# A nanobody against an ACT domain protein

The target is an ACT domain-containing protein from Acidihalobacter, possibly a single domain of it. Its site lies mainly on β-strands, bordered by a helix and loops.

Target sequence: MNHELQIIARPQTGALERILRTLRVRGFEVQRMHADFDTARERFHLGVWLQGERAPDVLERQLLRLAEVETVLAVHASTRSAAV

Starting nanobody: QVQLVESGGGLVQAGGSLRLSCAASGNISSEYAMGWYRQTPGSQRELVATIRAEHRDSAGNTNYVDSVKGRFTISGDNAKNTVYLQMSSLKPEDTAVYYCNLWGREPSGRRFEMYWGQGTQVTVSS

Predicted starting complex, target first:
């Protein structure tokens, strides 16, 4: 199954590696990833598209255990436009 | 395209309480998070609390910074796209501008964006 996960985190040393390790340990493979740094707010926005057998709700709780992770959203539709 | 309207700030004595409100309007995606950040002069905005805008009542739909746990409660009304921050046992170090935030998919693209309100001042006097 394919999932979209959107993450806001503080850019601390090793944060991206810890996020990616959490995904791998939970049995998800990253198919696509997009990262942007918001320099003014010292946050990075990470979008990951995952393949895995389990519901991503467990990932939300596990990622929020990381001190640098502020918000996690599991998006259920692979592509959804709110207006067009 | 998302508008955020904050209210409820003000001056309060230490130990007091305030309730902040933030209503979101505009083109809001079906999956989004809202929350509160705060900022003092000379510092970056810091997270206070977030809540995912889903119909779950579990503890997993909120997140708090450690310094406010047990004193602040974030809650939401998904039908109104509104969040509240109940602030209790206020301390002088809680003095800051509090900003409402919405993080959701922008209408014309596939990217998530952070939208911000104008901020509301909270001042806690000793």
């Amino acid at each position: 199954m394919n999932h979209e996960l959107q993450i806001i985190a503080r850019p601390q040393t090793g944060a991206l590696e810890r996020i990616l390790r959490t995904l791998r340990v939970r049995g998800f493979e990253v198919q696509r990833m997009h990262a942007d740094f918001d320099t003014a707010r010292e946050r990075f926005h990470l979008g990951v598209w995952l393949q895995g057998e389990r519901a991503p709700d467990v990932l939300e709780r596990q990622l929020l255990r990381l001190a640098e992770v502020e918000t996690v959203l599991a998006v259920h539709a692979s592509t959804r436009s709110a207006a067009v | 395209q998302v508008q955020l309207v904050e209210s409820g700030g003000g001056l309060v004595q230490a130990g007091g309480s305030l309730r902040l409100s933030c209503a979101a309007s505009g083109n809001i995606s079906s999956e989004y998070a809202m929350g509160w950040y705060r900022q003092t002069p000379g510092s970056q905005r810091e997270l206070v609390a977030t809540i995912r805008a889903e119909h779950r009542d579990s503890a997993g739909n909120t997140n708090y910074v450690d310094s406010v746990k047990g004193r602040f409660t974030i809650s939401g009304d998904n039908a109104k796209n509104t969040v509240y921050l109940q602030m209790s046992s206020l301390k002088p170090e809680d003095t800051a501008v509090y900003y409402c935030n919405l993080w959701g998919r922008e209408p014309s693209g596939r990217r998530f964006e952070m939208y911000w309100g104008q901020g509301t001042q909270v001042t806690v006097s000793s």

Numbering runs sequentially along each chain, not by an antibody scheme. All structures and binding outcomes here are computed predictions, not measurements. Each round alters the working design, the best so far, and is compared with it. Substituted residues are the binder's, and their partners are the target's.

## The binder's loops along the strands

Round 1 is p.Ser30Ile/p.Arg52His. In CDR1, Ser30 hydrogen-bonds to target Arg80; in CDR2, Arg52 forms a salt bridge with Glu60 and rests on Leu73. According to the structural model, binding is essentially unaffected, so the starting design stays. Ile30 has no steady partner, while His52 keeps Leu73 and bonds to the Val72 backbone, perhaps offsetting the losses.

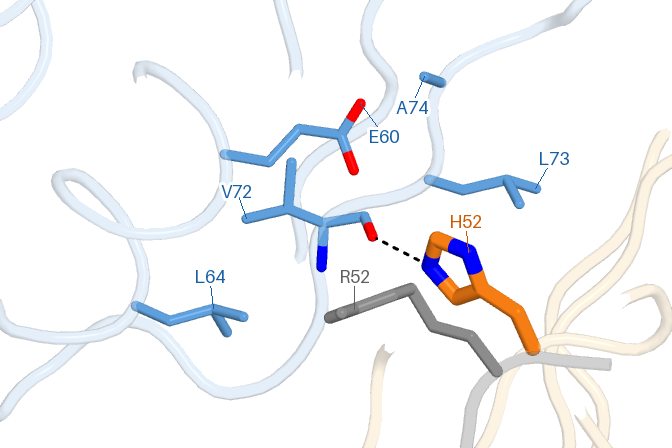
p.Arg52His near target Glu60, Val72 and Leu73, with the old side chain gray, the new one orange and target residues blue. Only one of the repeated predictions is pictured each time, with dashes for its possible hydrogen bonds; only those that persist from model to model count as bonds in the text.

Round 2, p.Arg105Tyr/p.Ser108Met, alters CDR3, where Arg105 pairs with target Glu4 and Ser108 has no steady partner. The predicted outcome for engagement is a large loss. The variant cannot be placed reliably; losing the charge pair is a plausible cause.

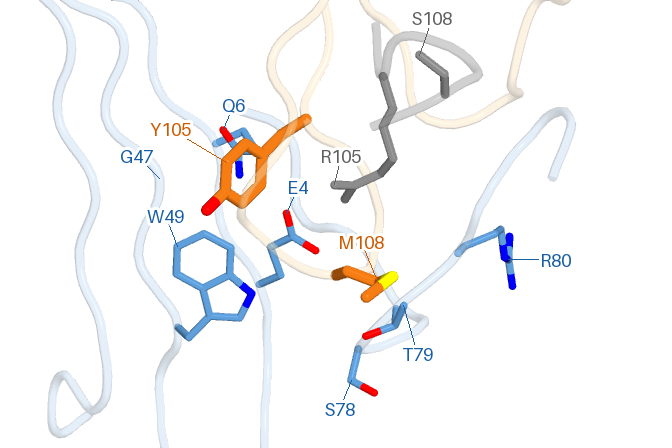
p.Arg105Tyr/p.Ser108Met overlaid on the earlier pose, near target Glu4, Gln6 and Arg80.

Round 3 is p.Thr50Leu/p.Ser108Leu. Thr50 in CDR2 grazes target Glu70 and Thr71, and Ser108 is free. Binding-wise, the variant is predicted to be about unchanged, and it is not kept. Leu50 packs against Thr71, but framework packing on Glu70 and Leu64 disappears, possibly cancelling the gain. Leu108 finds no partner.

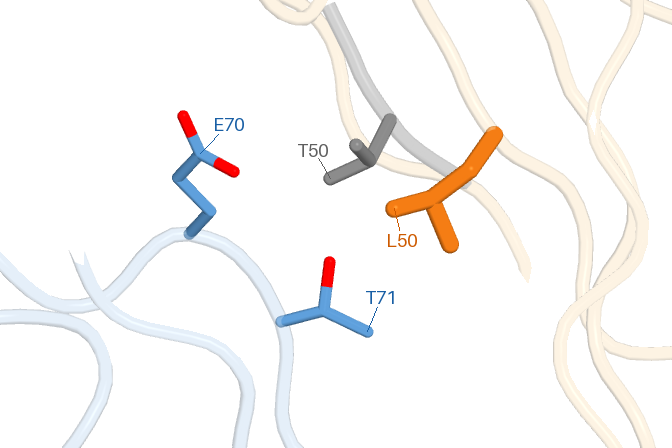
p.Thr50Leu beside target Glu70 and Thr71.

Round 4, p.Ser30Val/p.Phe112Leu, changes the serine bonded to target Arg80 and a CDR3 ring lying on Gln6, Leu73 and Val75. In the model, the pair greatly decreases binding, leaving no trustworthy pose. Since position 30 tolerated isoleucine, the missing ring is the likelier cause.

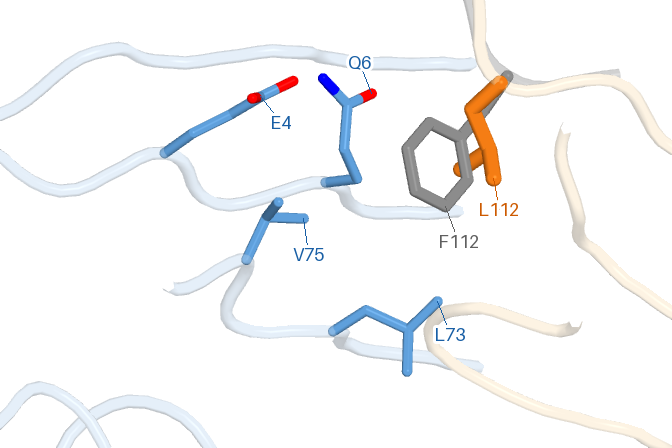
p.Phe112Leu overlaid on the earlier pose, near target Gln6, Leu73 and Val75.

Round 5 is p.Ala33Ser/p.Arg52Phe/p.Glu54His. Ala33 in CDR1 and Arg52 both touch target Leu73; Arg52 pairs with Glu60, which also lies near the like-charged Glu54. The computed outcome is a severe loss. With the pose uncertain, contacts cannot explain it.

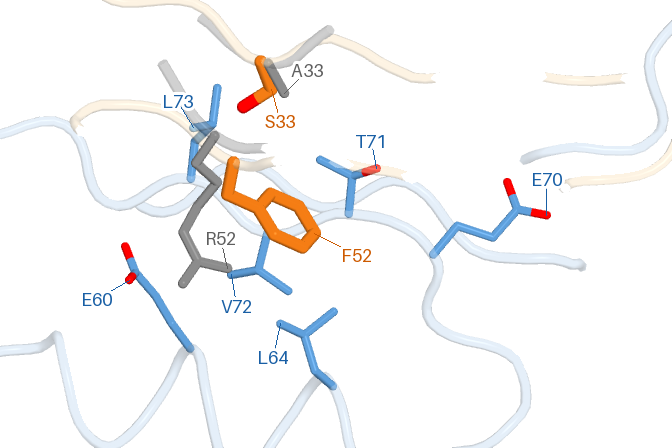
p.Arg52Phe/p.Ala33Ser overlaid on the earlier pose, near target Glu60 and Leu73.

Round 6 is p.Glu31Tyr/p.Arg105His. Glu31 in CDR1 lies on target Val75 and bonds to the His76 backbone, while Arg105 pairs with Glu4. Predicted binding is badly impaired, with no dependable pose. Histidine, short and mostly neutral, probably replaces arginine poorly, though the CDR1 change may contribute.

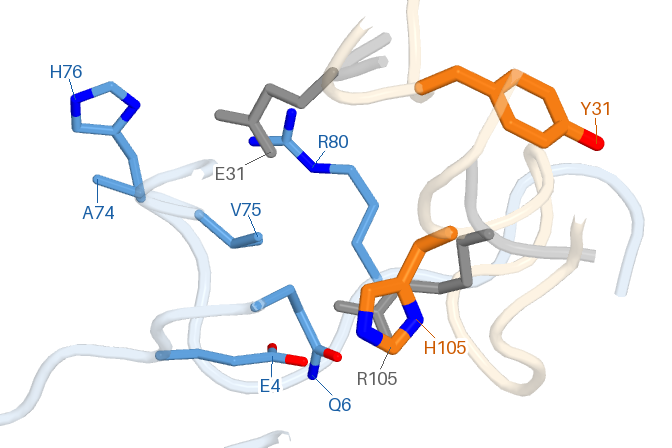
p.Arg105His/p.Glu31Tyr overlaid on the earlier pose, near target Glu4, Val75 and His76.

## CDR3 and the face of the sheet

Round 7 is p.His55Ser/p.Arg56Tyr/p.Trp103Phe/p.Arg110Asp. Only Trp103 in CDR3 has steady contacts, covering target Gln6, Ile7, Ile8, Thr71 and Leu73. According to the model, the set increases binding, and it becomes the working design. Phe103 retains Gln6, Ile7 and Ile8, Asp110 forms a salt bridge with Arg32, and the two CDR2 residues stay free. Turning a like charge into an opposite one may help, although no substitution is isolated.

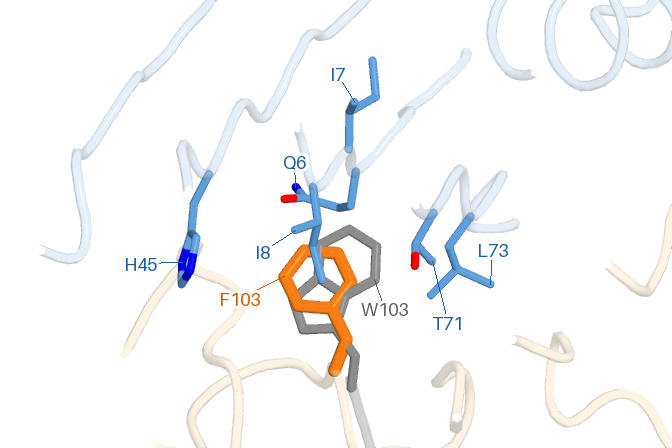
p.Trp103Phe among target Gln6, Ile7, Ile8 and His45.

Round 8 is p.Glu31Leu/p.Ala33Met/p.Arg111Tyr/p.Phe112Val. Glu31 holds target Val75 and His76, Ala33 brushes Thr71 and Leu73, Arg111 lies on His34 and pairs with Asp36, and Phe112 covers Gln6, Leu73 and Val75. The predicted outcome is a loss. The pose shifts: Leu31 detaches, Met33 meets Thr71, Tyr111 trades Asp36 for a hydrogen bond to Arg32, and Val112 leaves Leu73 and Val75 for His45. The new contacts apparently do not repay the old.

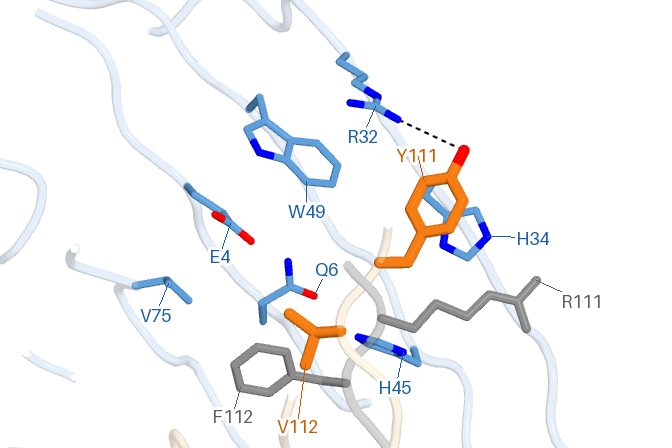
p.Phe112Val/p.Arg111Tyr near target Gln6, Arg32, His34 and His45.

Round 9 is p.Thr50Ser/p.Phe103His. Thr50 now bonds to the backbone of target Glu70, and Phe103 sits on Gln6, Ile7 and Ile8. Binding-wise, the modelled variant is greatly impaired and has no credible pose. Serine retains a hydroxyl, so suspicion falls on placing a polar ring against nonpolar Ile8.

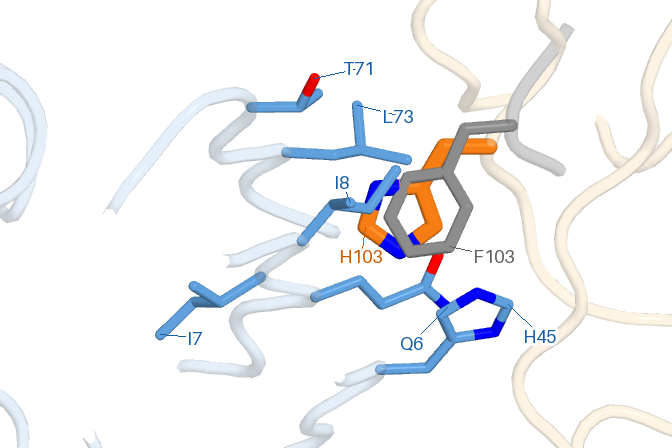
p.Phe103His near target Gln6, Ile7 and Ile8.

Round 10 is p.Arg105Tyr/p.Arg111Asn/p.Phe112Tyr. The arginines pair with target Glu4 and Asp36, respectively, and Phe112 spans Gln6, Leu73 and Val75. The model indicates sharply decreased binding and cannot settle on a pose. Removing two salt bridges could suffice, so Tyr112 cannot be judged separately.

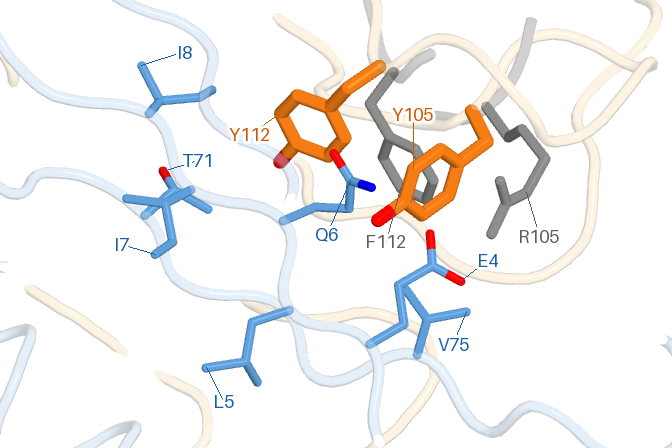
p.Phe112Tyr/p.Arg105Tyr overlaid on the earlier pose, near target Glu4, Gln6 and Val75.

Round 11, p.Tyr32Ala/p.Arg105His, replaces a CDR1 residue that skims target Leu73 and the partner of Glu4. The expected outcome is a large loss, again without a reliable pose. His105 is shared with round 6, strengthening the inference that the charge matters.

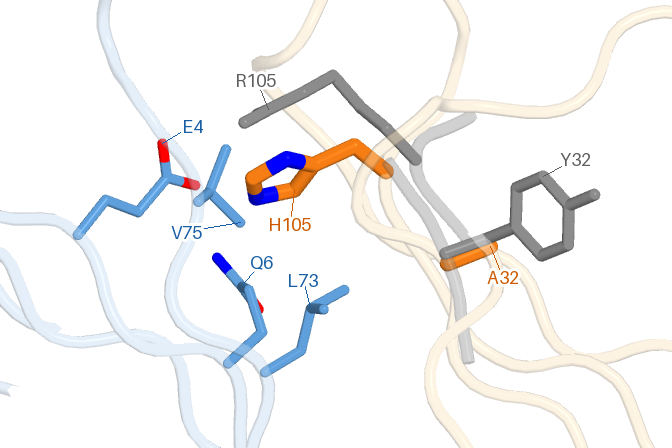
p.Arg105His/p.Tyr32Ala overlaid on the earlier pose, near target Glu4 and Leu73.

Round 12 is p.Tyr32Phe/p.Arg105Ile/p.Asp110Trp/p.Arg111His. Tyr32 skims target Leu73, and the other three pair with Glu4, Arg32 and Asp36, respectively. Predicted binding is impaired. In a shifted pose, Ile105 takes over Leu73 and Val75 from binder Phe112, Trp110 covers His34, Asp36 and Trp49, and Phe32 and His111 make only glancing contact. The added packing seems a poor exchange for three salt bridges.

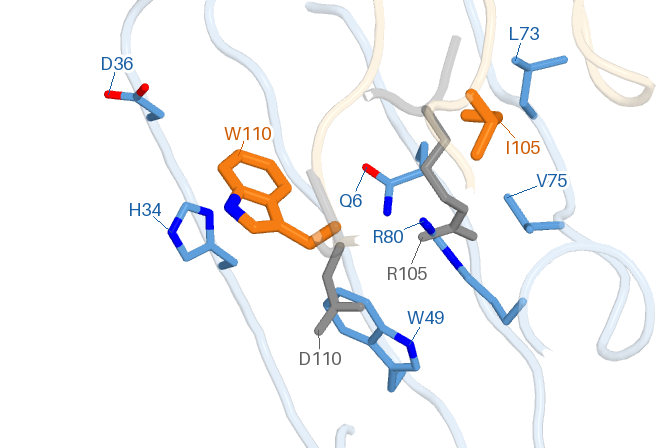
p.Asp110Trp/p.Arg105Ile near target Gln6, His34, Trp49 and Leu73.

## The flanks of the site

Round 13 is p.Arg52Gly/p.Glu54Ser/p.Met114Glu. Arg52 holds target Glu60 and Leu73, Glu54 grazes His76, and Met114 in CDR3 lies on Ile8, Arg43 and His45. According to the model, the set increases binding, and it is carried forward. Gly52 and Ser54 have no steady partners, so the Glu60 bridge appears dispensable. Glu114 still packs on Ile8, pairs with Arg43 and hydrogen-bonds to His45, while framework Tyr37 also engages Arg43. This network plausibly outweighs the nearby like charge of target Asp38.

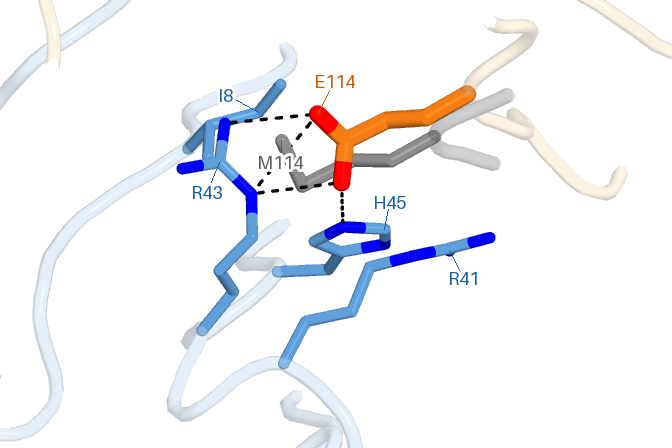
p.Met114Glu among target Ile8, Arg43 and His45.

Round 14 is p.Tyr32Asn/p.Ala53Ser. Tyr32 skims target Leu73, and Ala53 in CDR2 is free. The predicted outcome is an improvement, giving a new working design. Both new residues only brush Leu73, but binder Ser54 now bonds to Glu60 and touches Ala74. The benefit may come indirectly, from CDR2 settling against the target.

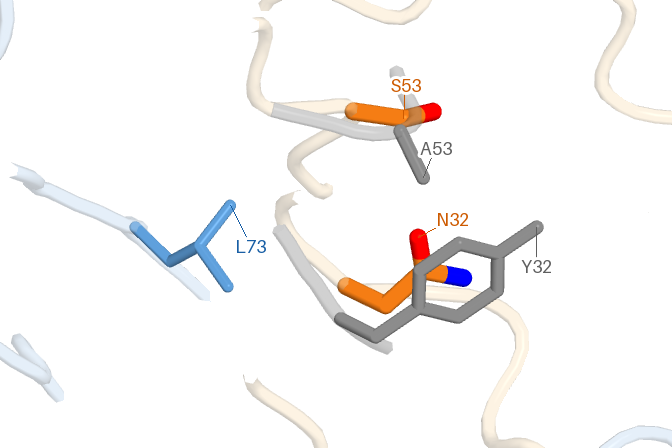
p.Tyr32Asn/p.Ala53Ser beside target Leu73.

Round 15 is p.Ser30Arg/p.Glu31Lys/p.Ser55His. Ser30 is now free, Glu31 rests on target Val75, and Ser55 bonds to the Ala74 and His76 backbones while packing on Val75 and His76. Binding-wise, the computed variant is impaired. Arg30 finds no partner, Lys31 makes only light contact, and His55 leaves its site to graze Glu60. Losing those backbone bonds is a likely cost.

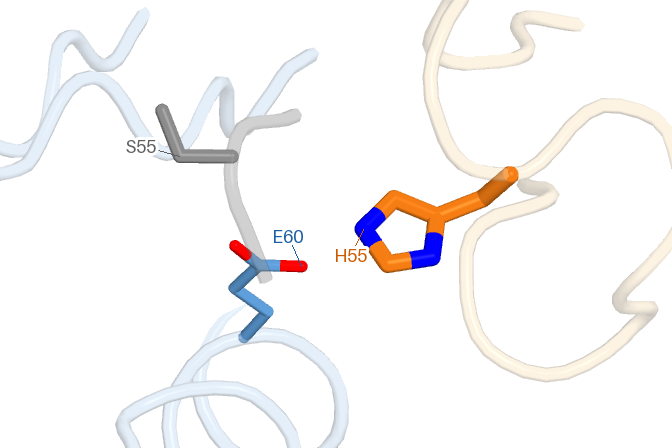
p.Ser55His near target Glu60, with the old binder laid onto the new pose.

## CDR3 and its neighboring loops

Round 16 is p.Arg111His/p.Phe112Leu. Arg111 packs on and bonds to target His34, and Phe112 covers Gln6 and Leu73. In the model, the pair greatly decreases binding. His111 loses contact, Leu112 keeps only Gln6, and CDR2 releases Ala74. As round 4 suggests, leucine may be too small to span this patch.

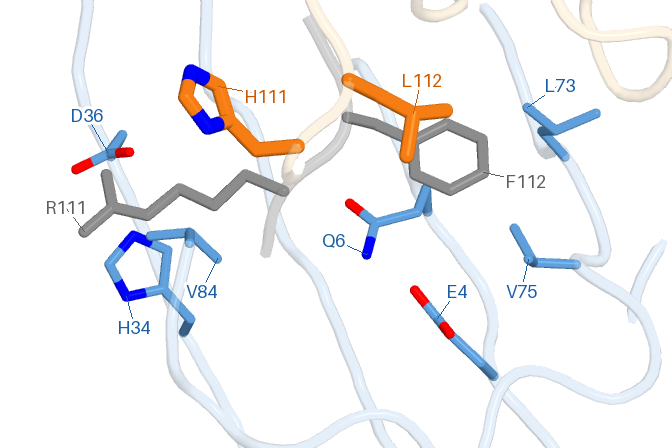
p.Phe112Leu/p.Arg111His near target Gln6, His34 and Leu73.

Round 17 is p.Ser29Arg/p.Ser55Leu/p.Glu114Tyr. Ser29 in CDR1 is free, Ser55 lies along target Ala74 to His76, and Glu114 engages Ile8, Arg43 and His45. The predicted outcome is a loss. Arg29 approaches the like-charged Arg80, Leu55 keeps the Ala74 bond but not the one to His76, and Tyr114 packs on Ile8, Arg41 and Arg43 without a salt bridge. Poorer charge matching probably contributes.

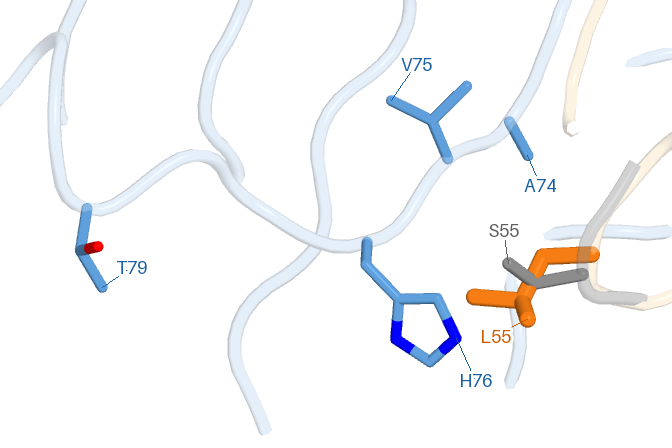
p.Ser55Leu beside target Ala74, Val75 and His76.

Round 18, p.Gly104Gln/p.Ser108Gly, changes two CDR3 residues without steady partners. Predicted binding is improved, and both are kept. Neither new residue gains a partner, but binder Glu31 and Asn61 bond to the target His76 and Val72 backbones, Phe103 gains Ile7, and Ser54 releases Glu60 and Ala74. The contacts give no direct explanation; loop shape may be involved.

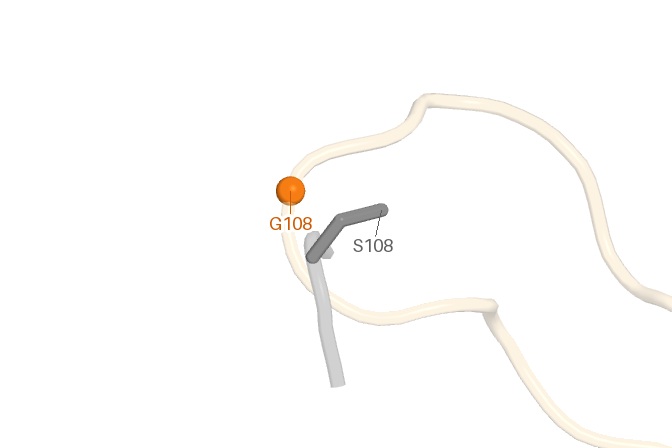
p.Ser108Gly, with no target residue close enough to be drawn.

Round 19 is p.Ser53Asn/p.Ser54Ile/p.Phe103Leu/p.Glu114Ile. Ser53 brushes target Leu73, and Ser54 brushes Glu60 and His76. Phe103 covers Gln6, Ile7, Ile8 and His45, while Glu114 bonds to Arg43 and His45. According to the model, the set greatly decreases binding. The CDR2 replacements add nothing, Leu103 exchanges Gln6 and Ile7 for Leu73, and Ile114 packs without polar bonds. Losing ring and charge together probably accounts for much of the drop.

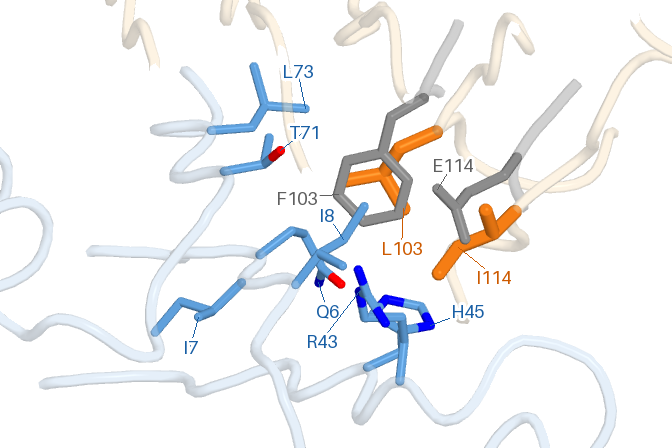
p.Phe103Leu/p.Glu114Ile near target Gln6, Ile8, Arg43 and His45.

## The interface as a whole

The best design comes from round 18 and carries the substitutions of rounds 7, 13, 14 and 18. It is predicted to bind far better than the start, with a confidently modelled interface.

Final nanobody: QVQLVESGGGLVQAGGSLRLSCAASGNISSENAMGWYRQTPGSQRELVATIGSSSYDSAGNTNYVDSVKGRFTISGDNAKNTVYLQMSSLKPEDTAVYYCNLFQREPGGDRFEEYWGQGTQVTVSS

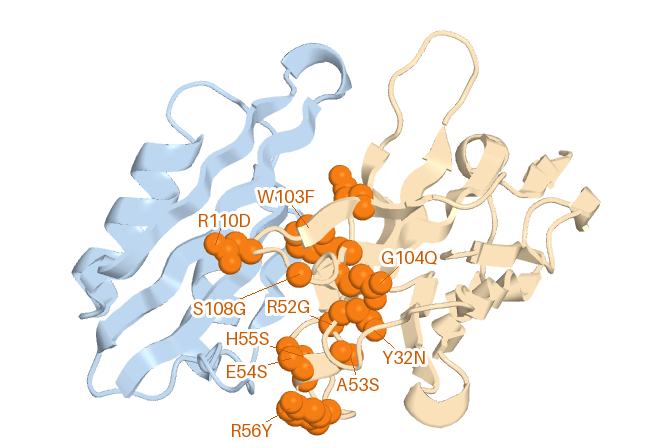
The final complex, with the target pale blue, the binder pale orange and side chains that differ from the start as orange spheres.

Because substitutions came in groups, preferences at single positions remain inferences. The predictions favor two aromatic residues on the target's sheet: Phe103 over Gln6, Ile7, Ile8 and His45, and Phe112 over Gln6, Leu73 and Val75. Around them, they favor matched charges: binder Arg105, Asp110, Arg111 and Glu114 facing target Glu4, Arg32, Asp36 and Arg43, respectively.

Hydrogen bonds complete the modelled interface, from binder Glu31 to the target's His76 and Ala77 backbone, Asn61 to the Val72 backbone, and Tyr37, Thr50 and Asn63 to Glu70. Small residues at binder positions 52 to 55 suit the best designs, and no salt bridge to target Glu60 seems necessary. The predictions argue against replacing either phenylalanine with an aliphatic or more polar residue, trading CDR3 salt bridges for bulk, or adding positive charge to CDR1 near target Arg80.